Reading a nanobody interface through its mutants

The target is an HMA domain-containing protein from Flavobacteriia: MKTIVLIALLTVVGTAWGQKAPKTQTIVIHTSAECAECEERLESGLNFTKGVSFAELDLETRDVTIKYSTKKMTPEKLRSIINELGYDADGTKAKPEALEKLPSCCKPGGMEKHE

The starting nanobody, numbered sequentially like the target, is: QVQLVESGGGPVEAGGSLRLSCAASGRIDSRYFMAWFRQAPGKEREFLSVLRWSRPTASIADSVKGRFTMSRDPAKITVYLQMNGLKPEDTAVYYCAATPPERGRIISDPGAYDDWGQGTQVTVSS

Modelled complex:
């Protein structure tokens, strides 16, 4: 007589969908910001935004590194905030009205070199 | 592709310090992010710190802020993790990782990284 061992397949109910996101995440967003005045403006705008705990622009690469609360903020909202400050954000474009209000060094061609 | 070799792990008593090194070879440029992660037995890989290669400043995970610091040496193409006030809970395999960024990448996520070291074991005894 063969003993039938019922292998109960323990389904690990892993929540593949809706897996709990970390409370904070850090994203890099490429921007059009080119100057020290842009750095101050963009960093201030982001750091005073609810859900943002760190924002640092690297002028060489024009990337902003942002630490944010996943409960309060999303990458899409972050890009929108950057656009409203007058800068492109990854594949999204600055709001025209905000771009017009930028310091001259922050506008396209504003970092023009002089010989 | 970047090759990464961690070193500096080992046994240490609680309250002690270690400095981990991650030597990189291959093409690294100013765009690259370098990161430290760790994985304790039975746990998911945990983010510790990240810096952009062009910048000396690192973003540090809240869980280790004040005890761990990250730095780089461009001449040796090496990043470091200085670990102070070590606790038994810090026992893990420590990994170095590198990636050039793409738009919108979450660089605190292990899935963001293309290149990984083999890891170095840190064991903190009480």
């Amino acid at each position: 007589m063969k003993t039938i061992v019922l292998i109960a397949l323990l389904t690990v109910v892993g929540t593949a969908w809706g897996q709990k996101a970390p409370k904070t995440q850090t994203i890099v967003i490429h921007t059009s910001a080119e100057c020290a005045e842009c750095e101050e403006r963009l960093e201030s705008g982001l750091n005073f935004t609810k859900g943002v705990s760190f924002a640092e622009l690297d002028l060489e690469t024009r990337d902003v590194t942002i630490k944010y609360s996943t409960k309060k903020m999303t990458p899409e909202k972050l890009r929108s905030i950057i656009n409203e400050l007058g800068y492109d954000a990854d594949g999204t474009k600055a709001k025209p009205e905000a771009l017009e209000k930028l310091p001259s060094c922050c506008k396209p061609g504003g970092m023009e070199k002089h010989e | 592709q970047v090759q990464l070799v961690e070193s500096g792990g080992g046994p240490v008593e609680a309250g002690g310090s270690l400095r981990l090194s991650c030597a990189a070879s291959g093409r690294i440029d100013s765009r690259y992010f370098m990161a430290w992660f760790r994985q304790a037995p039975g746990k998911e890989r945990e983010f510790l710190s990240v810096l952009r290669w062009s910048r000396p400043t690192a973003s540090i995970a809240d869980s280790v802020k004040g005890r761990f610091t990250m730095s780089r040496d461009p001449a040796k193409i090496t990043v470091y993790l200085q670990m102070n006030g070590l606790k038994p809970e810090d026992t893990a395999v420590y990994y170095c990782a590198a990636t050039p960024p793409e738009r919108g990448r979450i660089i605190s996520d292990p899935g963001a990284y293309d290149d990984w070291g083999q890891g170095t074991q840190v064991t903190v005894s009480s």

All structures and effects here come from comparing computed models of the interface, and none was measured.

What happens when I107Q puts a polar side chain into the binder's CDR3?

Result: The modelled interface deteriorates sharply, so the starting design remains the baseline. I107 rests against target T26 and shares a backbone hydrogen bond with it, whereas the mutant cannot be placed reliably. Glutamine could make the same backbone bond, which suggests that a nonpolar, beta-branched side chain matters here.

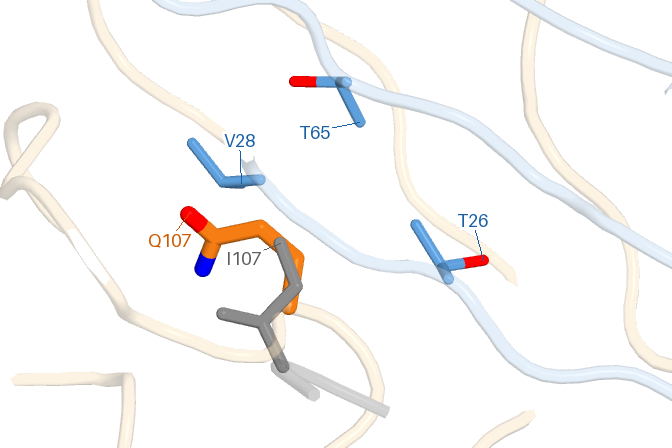
I107Q beside target T26, V28 and T65, with the old side chain gray, the new one orange and target residues blue. Here and below, any dashes link polar atoms that lie close in one sampled model; the text follows the consensus of the predictions, so the two can differ.

How does the binder fare with R52F and R55L, which make two CDR2 positions hydrophobic?

Result: The modelled interface deteriorates, and the pair is dropped. In the baseline, R52 forms a salt bridge with target D63, and R55 with target E56 and D58. The mutant's placement is uncertain. Removing positive charge opposite an acidic patch is a likely cause, though neither substitution can be singled out.

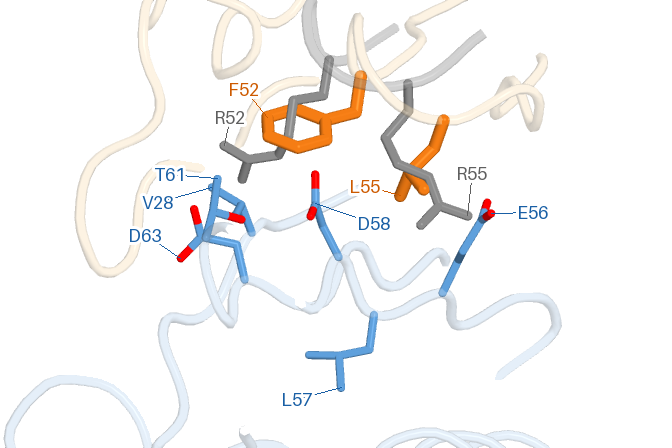
R52F and R55L near target V28, E56, L57, D58, T61 and D63.

What does removing a methyl group from CDR2 with T57S do?

Result: It improves the modelled interface, and the mutant becomes the baseline. Threonine only grazes target E56, while serine hydrogen-bonds to it and lies against target F54. The smaller side chain may position its hydroxyl more freely.

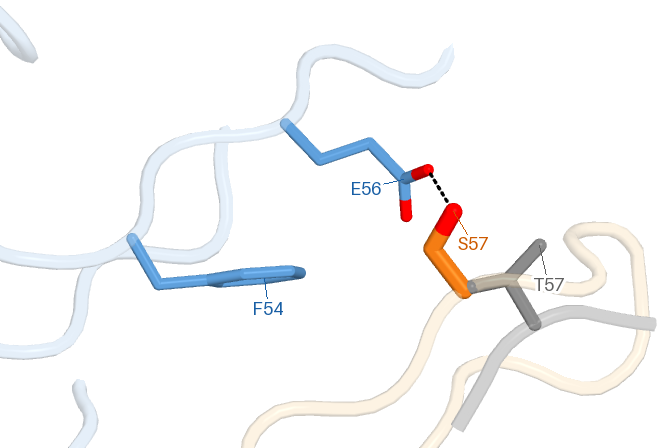
T57S beside target F54 and E56.

What follows when F33Y adds a hydroxyl in CDR1?

Result: The modelled interface improves, and Y33 is kept. The ring still covers target V28, and now also touches and hydrogen-bonds to target T65. Binder R52 gains a salt bridge to target D58 and a hydrogen bond to target T61, so the benefit may extend to neighbouring residues.

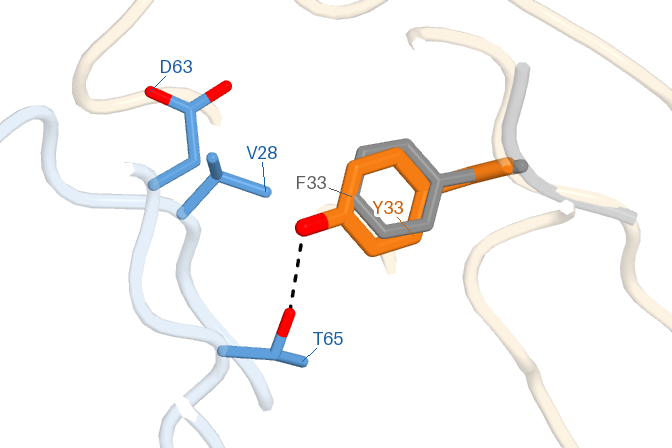
F33Y with target V28, D63 and T65.

How does R55K, exchanging one positive CDR2 residue for another, compare?

Result: With lysine the modelled interface improves, giving a new baseline. Before the substitution, R55 forms salt bridges with target E39 and E56 and hydrogen-bonds to the backbone of target L57. K55 retains the E39 bridge and packing against E56, while binder I107 loses contact with target V28. These losses do not explain the gain.

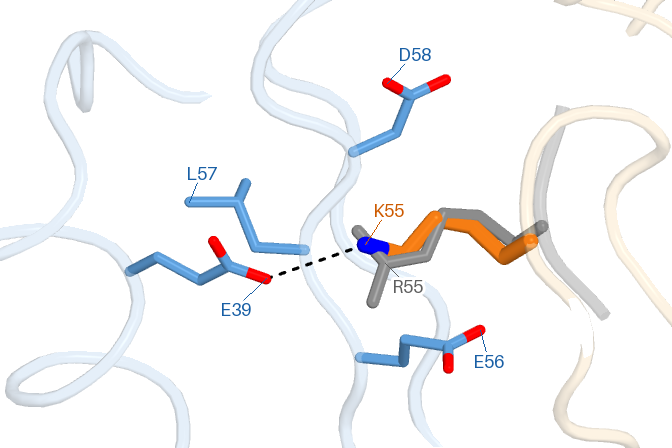
R55K among target E39, E56, L57 and D58.

What is the effect of more bulk in CDR2, through A58I?

Result: The modelled interface deteriorates greatly, and alanine stays. Either residue only brushes target F54, but contacts shift elsewhere. Binder Y33 loses packing against target T65, and binder R52 against target T61 and D63, while binder R31, S59 and I107 gain contacts. Isoleucine may be nudging the binder into a poorer fit.

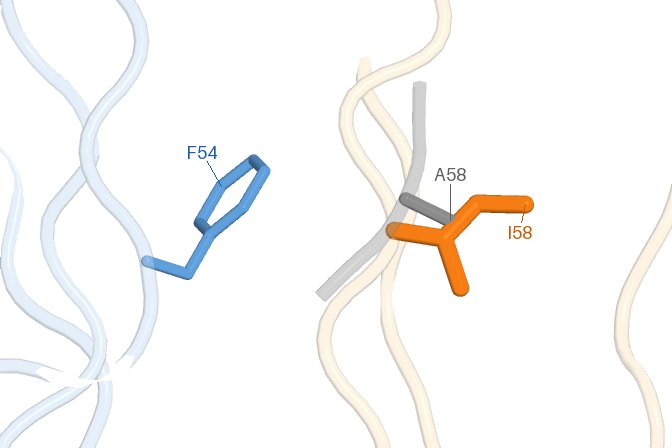
A58I next to target F54.

What comes of combining R31L in CDR1 with R52Y in CDR2?

Result: A large deterioration of the modelled interface follows, and neither is kept. Binder position 31 loses its faint contact with target T61. Y52 touches target D58 and T61 and hydrogen-bonds to D58, but lacks arginine's salt bridges to target D58 and D63. That loss is a plausible cause, although this mutant cannot separate the substitutions.

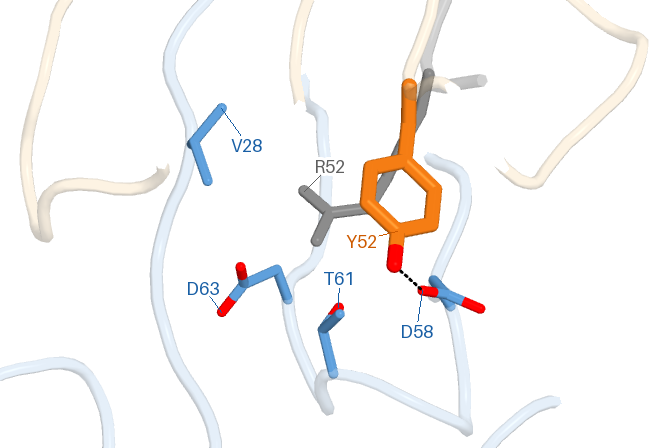
R52Y, from the double mutant, with target V28, D58, T61 and D63.

How does the interface respond to S108M in CDR3?

Result: In the model it deteriorates severely, so serine remains. S108 sits against target Q25 and T26 and hydrogen-bonds to the T26 backbone. The mutant has no dependable placement, perhaps because methionine lacks the hydroxyl and is too long to fit beside this strand.

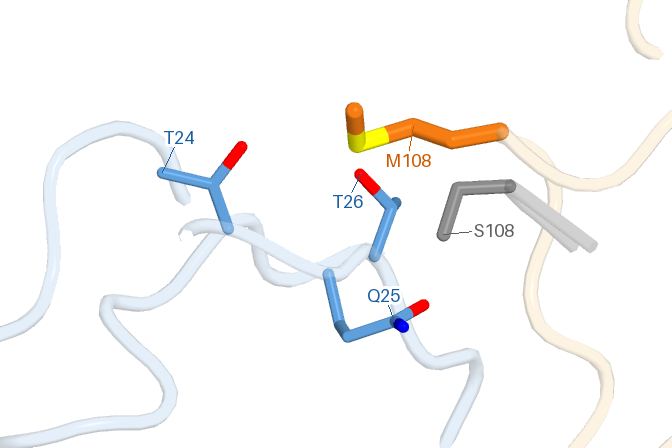
S108M alongside target T24, Q25 and T26.

What does R52Y do on its own?

Result: The modelled interface deteriorates sharply, and the baseline stands. Arginine reaches target D58, T61 and D63, whereas the tyrosine mutant yields no trustworthy arrangement. R52Y is thus damaging without R31L, supporting the inference that this acidic patch favors a positive partner.

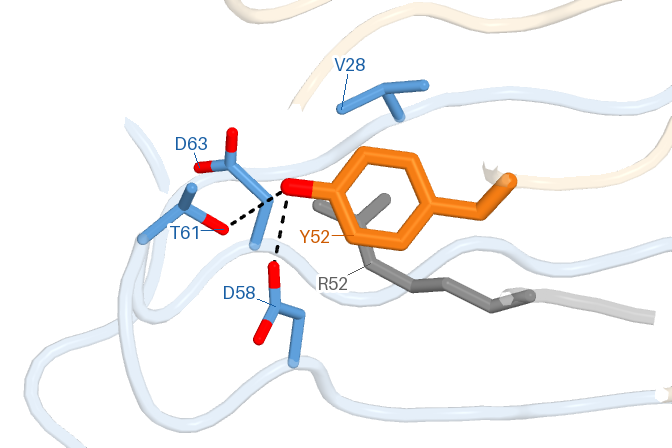
R52Y alone, with target V28, D58, T61 and D63.

What happens when CDR3 takes both R103P and I107V?

Result: Together they improve the modelled interface, and both enter the baseline. P103 keeps arginine's contact with target H30 but gives up target D90. V107 preserves the packing and backbone bond with target T26, which binder V50 now also touches, while binder R52 loses packing against target T61. Proline may stiffen the loop and valine suits strand pairing, but the credit cannot be divided.

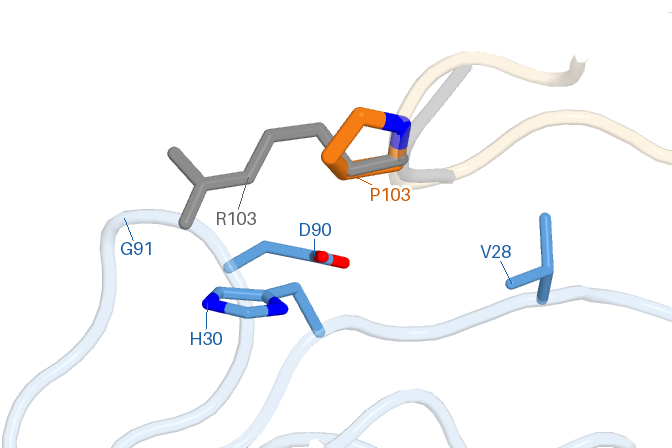
R103P near target V28, H30, D90 and G91.

Where does shortening a CDR3 side chain with R105T lead?

Result: The modelled interface improves, and T105 is carried forward. Both residues bond backbone to backbone with target V28, and binder R52 regains its packing against target T61. Beta-branched threonine may favor the extended shape that strand pairing requires.

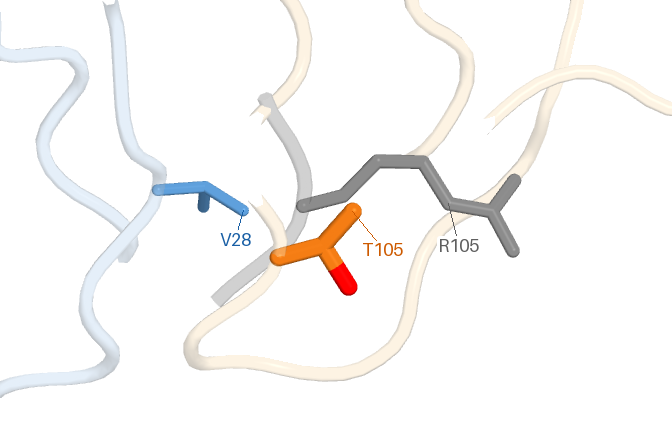
R105T opposite target V28.

How do S57M in CDR2 and T105N in CDR3 fare together?

Result: The modelled interface deteriorates, and both are set aside. M57 lies against target F54 and E56 without serine's hydrogen bond. N105 keeps the backbone bond to target V28, while binder R52 loses packing against target T61. The missing hydroxyl at 57 or asparagine's weaker strand preference could be responsible.

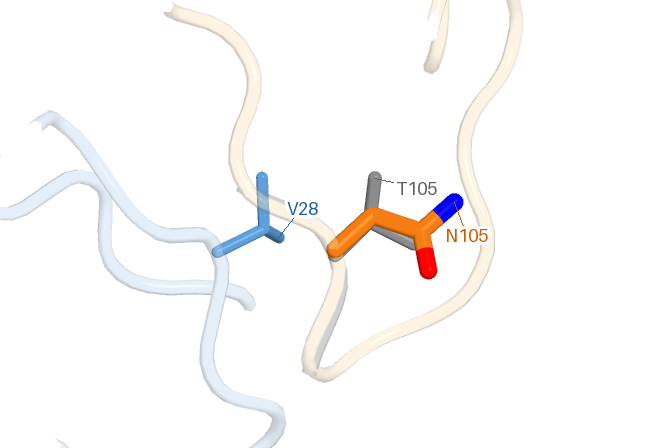
T105N opposite target V28.

What about a longer polar residue in CDR2, with S59Q?

Result: The modelled interface is essentially unchanged, and the baseline keeps serine. Glutamine still touches target F54 but loses the hydrogen bond to target T26, and binder K55 loses its salt bridge to target E39. Neither interaction appears decisive here.

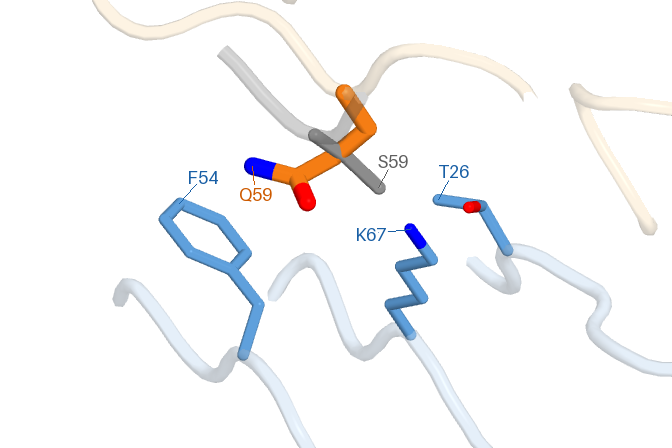
S59Q with target T26, F54 and K67.

What does S57N do by replacing a CDR2 hydroxyl with an amide?

Result: The modelled interface holds about level, so S57 stays. Asparagine likewise touches target F54 and hydrogen-bonds to target E56. Its extra packing against E56 brings no evident benefit.

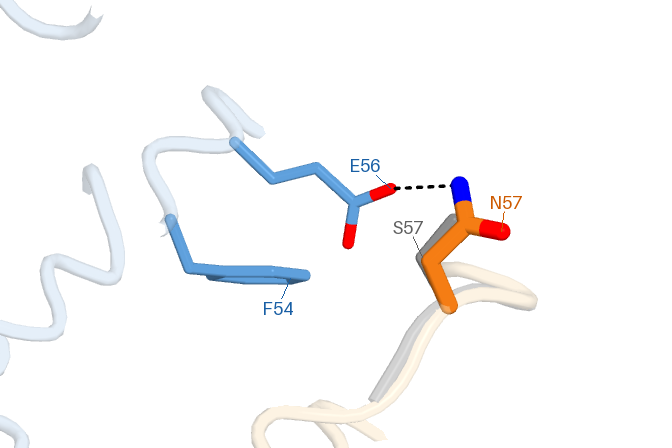
S57N beside target F54 and E56.

How does adding positive charge to CDR1 with S30K play out?

Result: The modelled interface fares about the same, and the substitution is not adopted. Serine only skims target D58, E60 and T61, whereas lysine lies against E60 and T61 and forms a salt bridge with E60. The cost of desolvating and ordering a flexible lysine may offset that attraction.

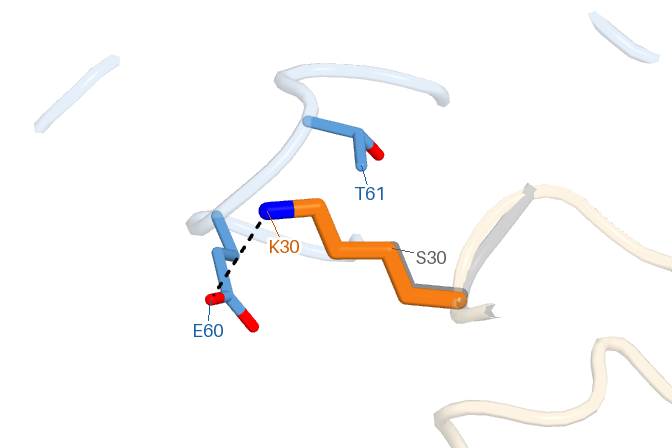
S30K near target E60 and T61, with the old binder laid onto the new pose.

The best design carries F33Y, R55K, T57S, R103P, R105T and I107V. Its interface is confidently modelled and greatly improved over the start: QVQLVESGGGPVEAGGSLRLSCAASGRIDSRYYMAWFRQAPGKEREFLSVLRWSKPSASIADSVKGRFTMSRDPAKITVYLQMNGLKPEDTAVYYCAATPPEPGTIVSDPGAYDDWGQGTQVTVSS

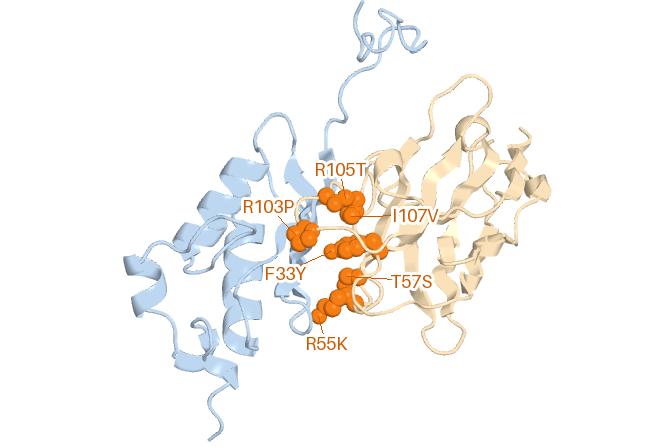
The whole final complex, with the target pale blue, the binder pale orange and side chains that differ from the start as orange spheres.

The predictions favor a binder whose CDR3 pairs with the target's strand, joining the backbones of binder G104 and T105 to target V28, and those of binder V107 and S108 to target T26. Threonine suits 105, a beta-branched nonpolar residue suits 107, and small, polar serine suits 108. Alongside, binder I106 covers target Q25 and I27, and binder P103 meets target H30.

On the binder's other loops, they favor arginine at 52 facing target D58 and D63, tyrosine at 33 reaching target V28 and T65, lysine at 55 near target E39 and E56, and serine or asparagine at 57 bonding to target E56.

The models argue against tyrosine at binder position 52, making 52 and 55 both hydrophobic, bulky residues at 58 or 108, glutamine at 107, and S57M combined with T105N. They also suggest that an added salt bridge at the rim need not improve predicted binding.